# Interface edits in a minibinder against a bacterial K+ transport system NAD-binding component

The target is the NAD-binding component of a bacterial K+ transport system.

Target sequence: MDKEYVVIGLGRFGGSIVRELNALDMDVMAIDSNEARVNEYSDIATHAVVADTTDEAVMKSLGIRNFDHVIVAIGENIQSSTLTTLILKELGVKKVNSQSAK

Starting binder sequence: MTITFDSSDAIVSKGEIKVFVLPEKDKDGKDKLVVIVKRRPKKPGTKVTVDVDSEGLKTTLTGTLDKKGKVVFDIPVKNVDNFTGTVTVFD

Predicted structure:
Amino acid sequence: MDKEYVVIGLGRFGGSIVRELNALDMDVMAIDSNEARVNEYSDIATHAVVADTTDEAVMKSLGIRNFDHVIVAIGENIQSSTLTTLILKELGVKKVNSQSAK
Amino acid sequence: MTITFDSSDAIVSKGEIKVFVLPEKDKDGKDKLVVIVKRRPKKPGTKVTVDVDSEGLKTTLTGTLDKKGKVVFDIPVKNVDNFTGTVTVFD
Repeated sequence: MDKEYVVIGLGRFGGSIVRELNALDMDVMAIDSNEARVNEYSDIATHAVVADTTDEAVMKSLGIRNFDHVIVAIGENIQSSTLTTLILKELGVKKVNSQSAK
Repeated sequence: MTITFDSSDAIVSKGEIKVFVLPEKDKDGKDKLVVIVKRRPKKPGTKVTVDVDSEGLKTTLTGTLDKKGKVVFDIPVKNVDNFTGTVTVFD
């Protein structure tokens, strides 16, 4: 069963996803480059991390390919959302959902 | 209960216990290992010990599961690609 999620982008949409996944008793890794946003979700998510998801080496070190689903909720920067999505696909993540690539 | 892991592991499960093994950077940019131990069903107050050996740098930490059924350990490592570890849960 798919129980391990990553949410990248902790704005209004990404944050609502983190809250819903937690309410469903899923394990959620919440990631944003903004420390204040990360701190906001540190009590709700299983783990909350400050990281630049457009850096492939950072993404490899986080072990993101081992999570069942990755949700890209970077709404304000299409270039960052697209690059993050491409890196995830290059890393072999099974299921990638992207808000900006809709 | 005792759960072993090494640098090739990211998520290890045994019984009611799930262990996340996450290489990260601290705020100074130095390598660390974040080990998260979570139990379902929850049992707050359960004692947990983690032992990590990274190329001879040995760290032992003890904590207790919080009201969400988890405990988080920040562990120094010499090499994020070369460590072994053991989680012991006293339930």

All structures and binding effects here are computed rather than measured, and may be mistaken.

## Strand contacts with target H47 and D27

If E24Q is made in the starting binder, it is predicted to bind worse, so the starting design remains the baseline. Binder E24 lies against target H47 and hydrogen-bonds to it, whereas Q24 rests on target L62 instead. The side chains are similar in size, which suggests that the carboxylate is the better partner for this histidine.

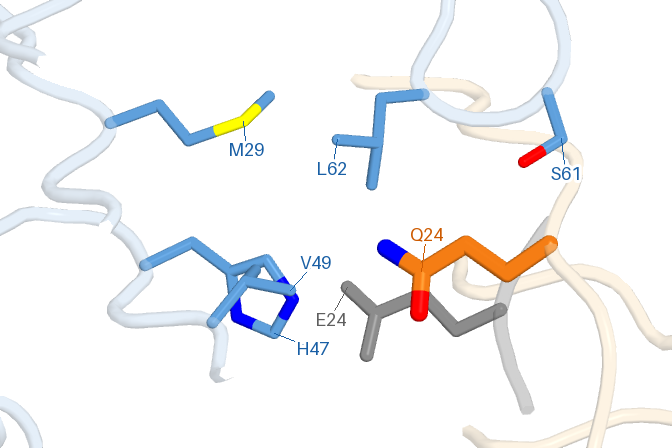
E24Q, with the old side chain in gray, the new one in orange, and target M29, H47, V49, S61 and L62 in blue. Here and below, any dashes link polar atoms that lie close in one sampled model; only those that persist from model to model count as bonds in the text.

K38G is a large predicted loss for binding. Binder K38 forms a salt bridge with target D27, and the glycine variant cannot be placed reliably on the target. Removing the charge and making the strand more flexible could both contribute.

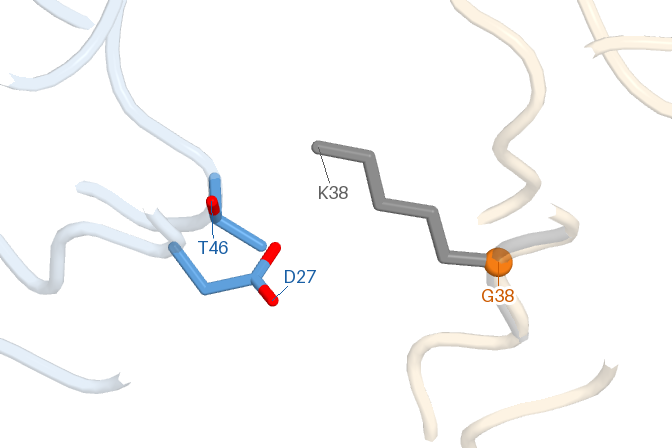
K38G near target D27 and T46, with the variant superimposed on the baseline pose.

As modelled, I36H weakens binding severely. Binder I36 offers a nonpolar surface to target H47, and with histidine in its place the binding arrangement becomes uncertain. A polar ring is probably a poor substitute for a branched aliphatic side chain that also suits a strand.

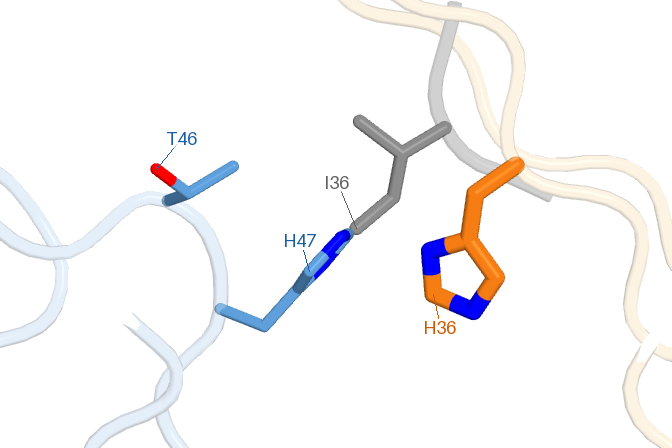
I36H beside target T46 and H47.

## The strand facing target S61 and L62

With P23A, the binder is expected to bind better, and this variant becomes the baseline. Binder P23 only grazes target S61 and L62, while A23 settles against S61 and forms a backbone-to-backbone hydrogen bond with it. Proline lacks an amide hydrogen and restricts strand geometry, so replacing it plausibly frees the backbone to pair with the target.

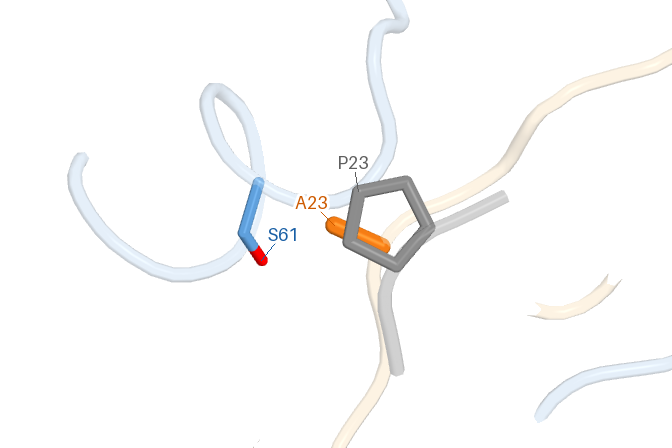
P23A beside target S61.

E24L/R40Q is a major loss for predicted binding and is discarded. In the baseline, binder E24 hydrogen-bonds to target H47 and also touches V49 and L62. Binder R40, in a loop, forms salt bridges with target D25 and D27 and a hydrogen bond to the D25 backbone. The variant has no dependable docking geometry, and the loss cannot be apportioned between its edits.

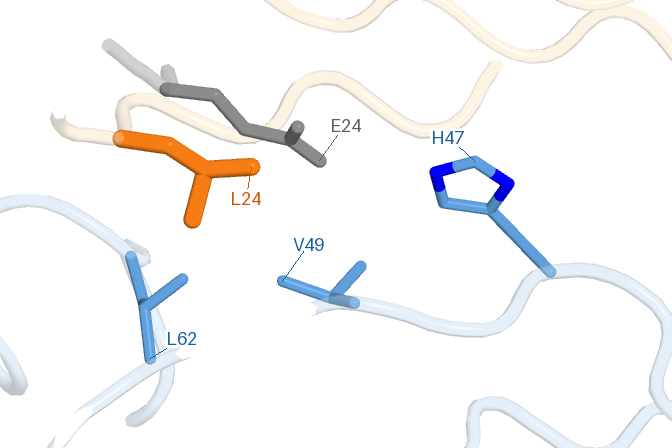
E24L near target H47, V49 and L62.

Judging by the predictions, L22I is a gain for binding, and it is carried forward. Binder L22 contacts target H47 and F67, whereas I22 contacts H47 and L62. Binder E24 meanwhile gives up its close packing with target H47 and L62. Isoleucine branches nearer the backbone, which may suit both the strand and the shape of this largely nonpolar patch.

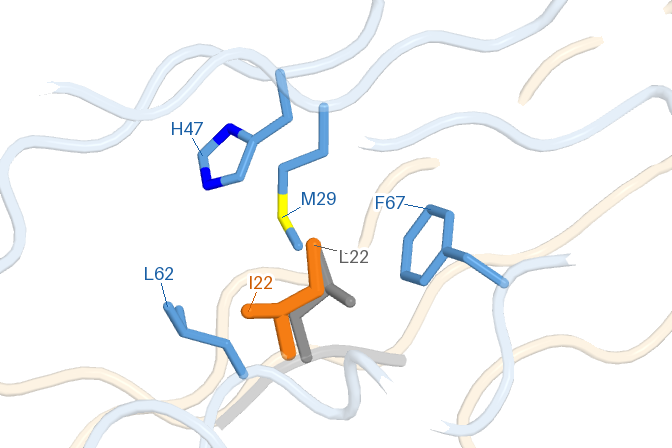
L22I among target M29, H47, L62 and F67.

## Binder loops and the target segment from D43 to T46

If D81N is made, the binder is predicted to bind about equally well, and the baseline keeps D81. Neither residue makes a lasting target contact from this binder loop, consistent with its charge mattering little.

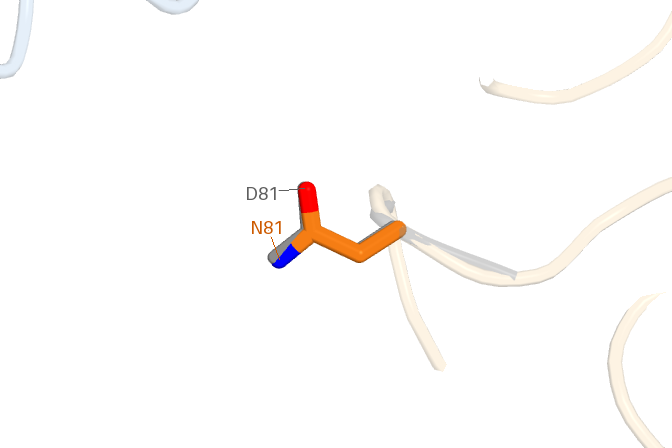
D81N, with no target residue near enough to be drawn.

K70L is a large loss for computed binding. From its strand, binder K70 hydrogen-bonds to the backbone of target A45 and T46, while L70 merely brushes T46. Leucine has no side-chain donor for backbone carbonyls, and a regained contact between binder E24 and target L62 apparently does not compensate.

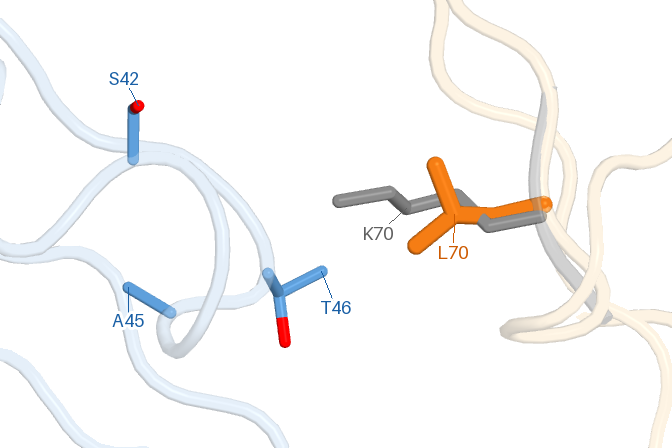
K70L near target S42, A45 and T46.

As modelled, V12I/K68N improves binding, and both edits enter the baseline. Binder position 12 has no persistent target contact before or after. Binder K68 hydrogen-bonds to the backbone of target D43, which N68 scarcely reaches. Elsewhere, binder I11 gains contact with target N66, and binder E24 with target L62. The benefit may therefore be indirect, and neither edit can be credited alone.

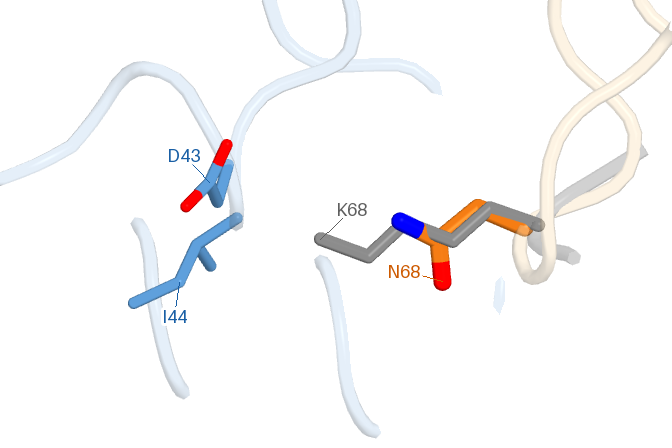
K68N beside target D43 and I44.

## The target's acidic patch and neighboring T46

If K38T is made, the binder is expected to bind far worse. Binder T38 hardly reaches target D27 and T46, so the lysine's salt bridge to D27 disappears, as does the one between binder R40 and target D25. Binder K42 now pairs with target D25, and binder N68 and K70 gain hydrogen bonds to the target backbone at D43 and S42, respectively. These additions seem unable to replace a long cationic side chain at position 38.

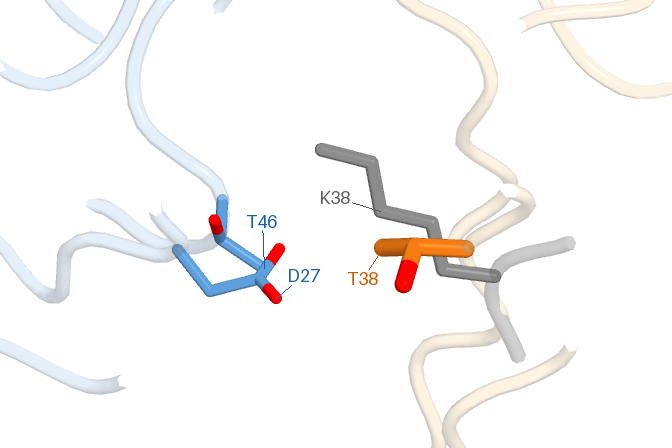
K38T near target D27 and T46.

R40K is a predicted loss for binding, although it conserves charge. Binder K40 keeps the packing, backbone hydrogen bond and salt bridge with target D25, but loses the salt bridge with target D27. The broad guanidinium group of arginine probably spans these acids in a way that lysine's amine cannot.

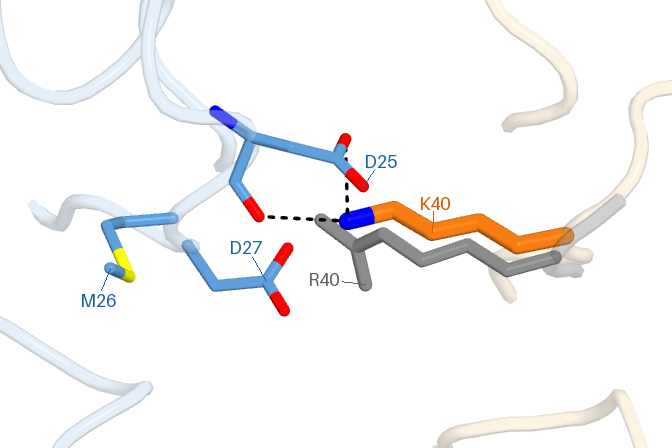
R40K beside target D25, M26 and D27.

On these predictions, V34L/K70S is a severe loss for binding. Binder V34 lies against target H47, and binder K70 rests on target T46 while bonding to the backbone of A45 and T46. The variant's placement is unreliable. Serine is probably too short to keep those bonds, in line with K70L, but the bulkier L34 may also contribute.

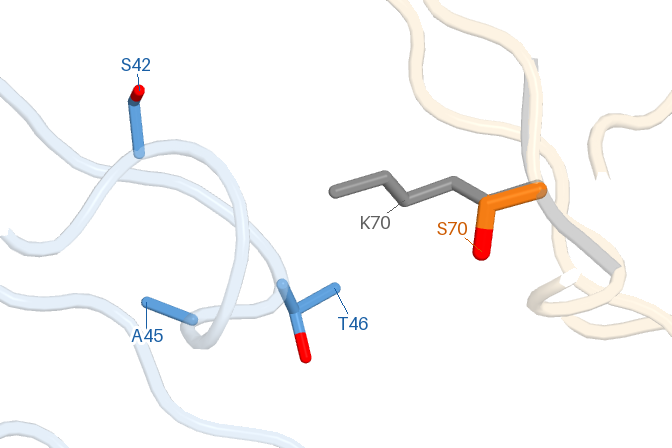
K70S near target S42, A45 and T46, with the variant superimposed on the baseline pose.

With K18R/R40Y, the binder is predicted to bind much worse. In the baseline, binder K18 forms salt bridges with target E4 and D27, and binder R40 with target D25 and D27. No trustworthy arrangement emerges for the variant. Tyrosine removes a charge and arginine reshapes another, but this variant alone cannot separate their effects.

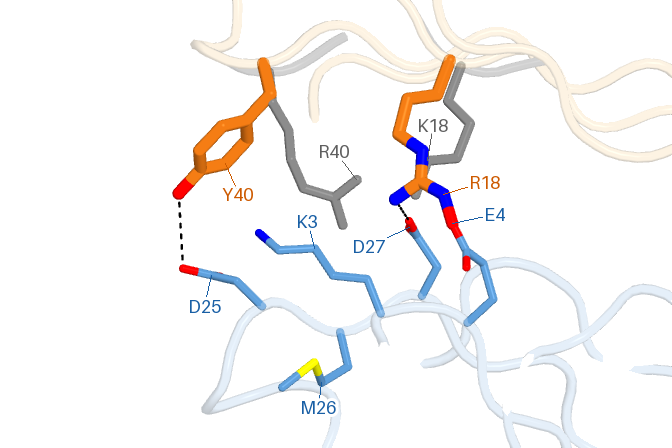
K18R/R40Y near target K3, E4, D25, M26 and D27.

K18V is a large loss for modelled binding. Binder V18 retains only a glancing contact with target D27, losing the lysine's packing against E4 and its salt bridges to E4 and D27. A short, uncharged side chain appears to have little to offer these carboxylates.

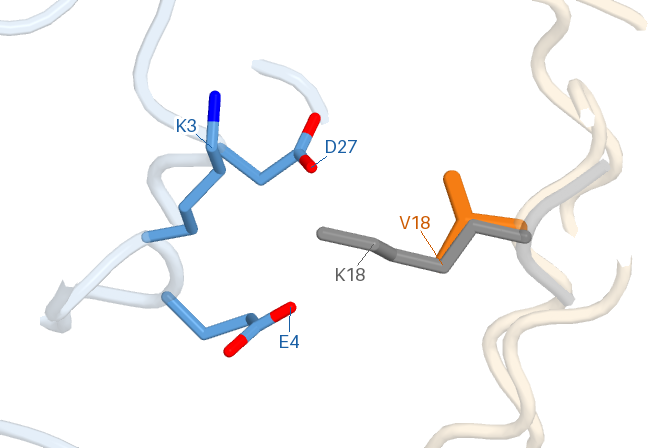
K18V near target K3, E4 and D27.

## The target surface from L62 and F67 across to D27

According to the calculations, the reversion I22L greatly weakens binding, so I22 stays. Binder L22 keeps contact with target H47 but not L62, and binder V34 also loses contact with H47. The direction agrees with L22I and suggests that side-chain shape matters here. The larger effect may reflect the V12I/K68N background.

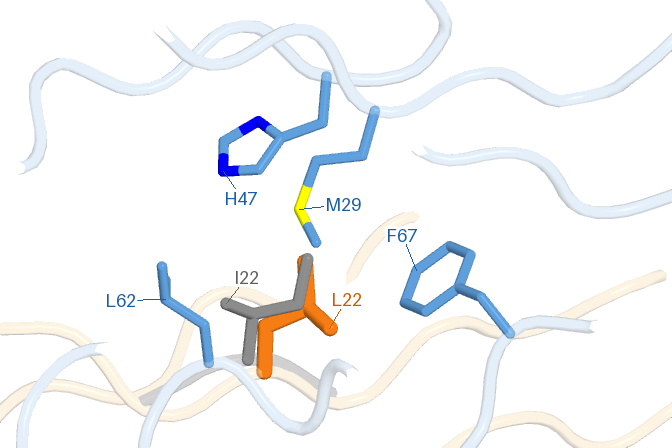
I22L among target M29, H47, L62 and F67.

If R40Y is made alone, the binder is expected to bind worse. Binder Y40 hydrogen-bonds to target D27 but gives up the arginine's salt bridges and its hold on target D25, so a neutral donor seems only a partial substitute. The loss is smaller than for K18R/R40Y, implying that K18R adds to the damage in that pair.

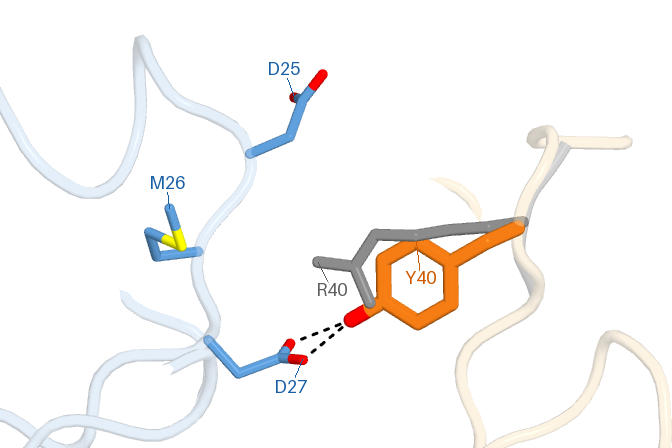
R40Y beside target D25, M26 and D27.

I11N is a major predicted loss for binding. Binder I11, on a strand, fits against target E4, N66 and F67, whereas N11 only skims E4 and F67. Binder E24 also loses contact with target L62. A polar amide is probably ill suited to covering the F67 ring.

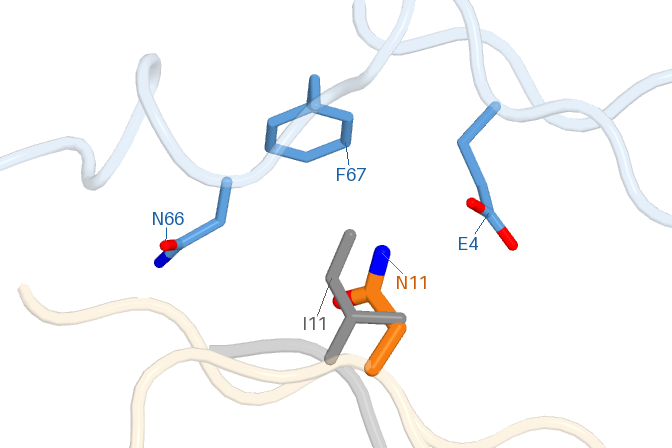
I11N near target E4, N66 and F67.

As modelled, K38Q weakens binding and is not retained. Binder Q38 replaces the salt bridge to target D27 with a hydrogen bond. The loss is milder than with glycine or threonine, suggesting that reaching D27 with a polar group preserves part of the interaction and that positive charge adds more.

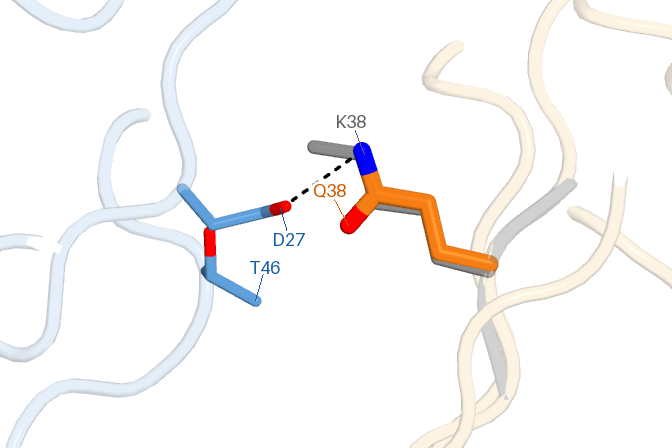
K38Q near target D27 and T46.

## The whole interface

The best design carries V12I/L22I/P23A/K68N. It is predicted to bind far better than the starting binder, and its interface is modelled with confidence.

Final binder sequence: MTITFDSSDAIISKGEIKVFVIAEKDKDGKDKLVVIVKRRPKKPGTKVTVDVDSEGLKTTLTGTLDKNGKVVFDIPVKNVDNFTGTVTVFD

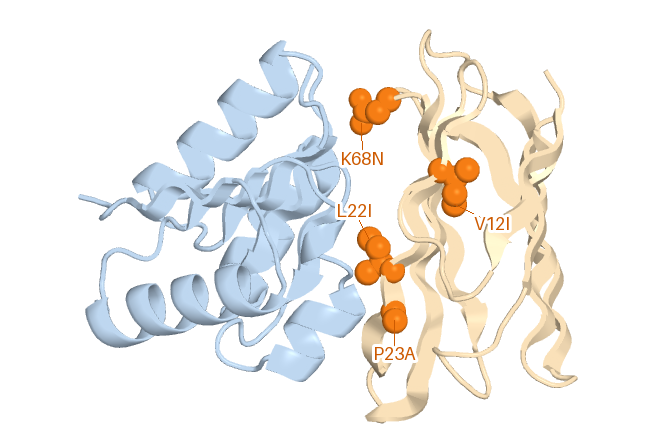
The final complex, with the target in pale blue, the binder in pale orange, and side chains that differ from the start as orange spheres.

The predictions favor long, positively charged side chains opposite the target's acidic patch: binder K18 for target E4 and D27, binder K38 for D27, and binder R40 for D25 and D27. Even lysine falls short of arginine at position 40. They also favor binder K70 as a donor to the target backbone at A45 and T46, and binder E24 as a partner for target H47.

Beside these polar contacts, the predictions favor branched nonpolar residues: binder I11 against target E4, N66 and F67, binder I22 against target H47 and L62, and binder I36 against H47. Binder A10, F20 and V34 add packing, although no variant isolates their contributions. At binder position 23, alanine is preferred to proline, probably because it permits backbone pairing with target S61.

The changes to avoid, on these predictions, are shortening or neutralizing the basic residues at binder positions 18, 38, 40 and 70, removing the carboxylate at 24, placing polar residues at 11 or 36, and restoring leucine at 22 or proline at 23.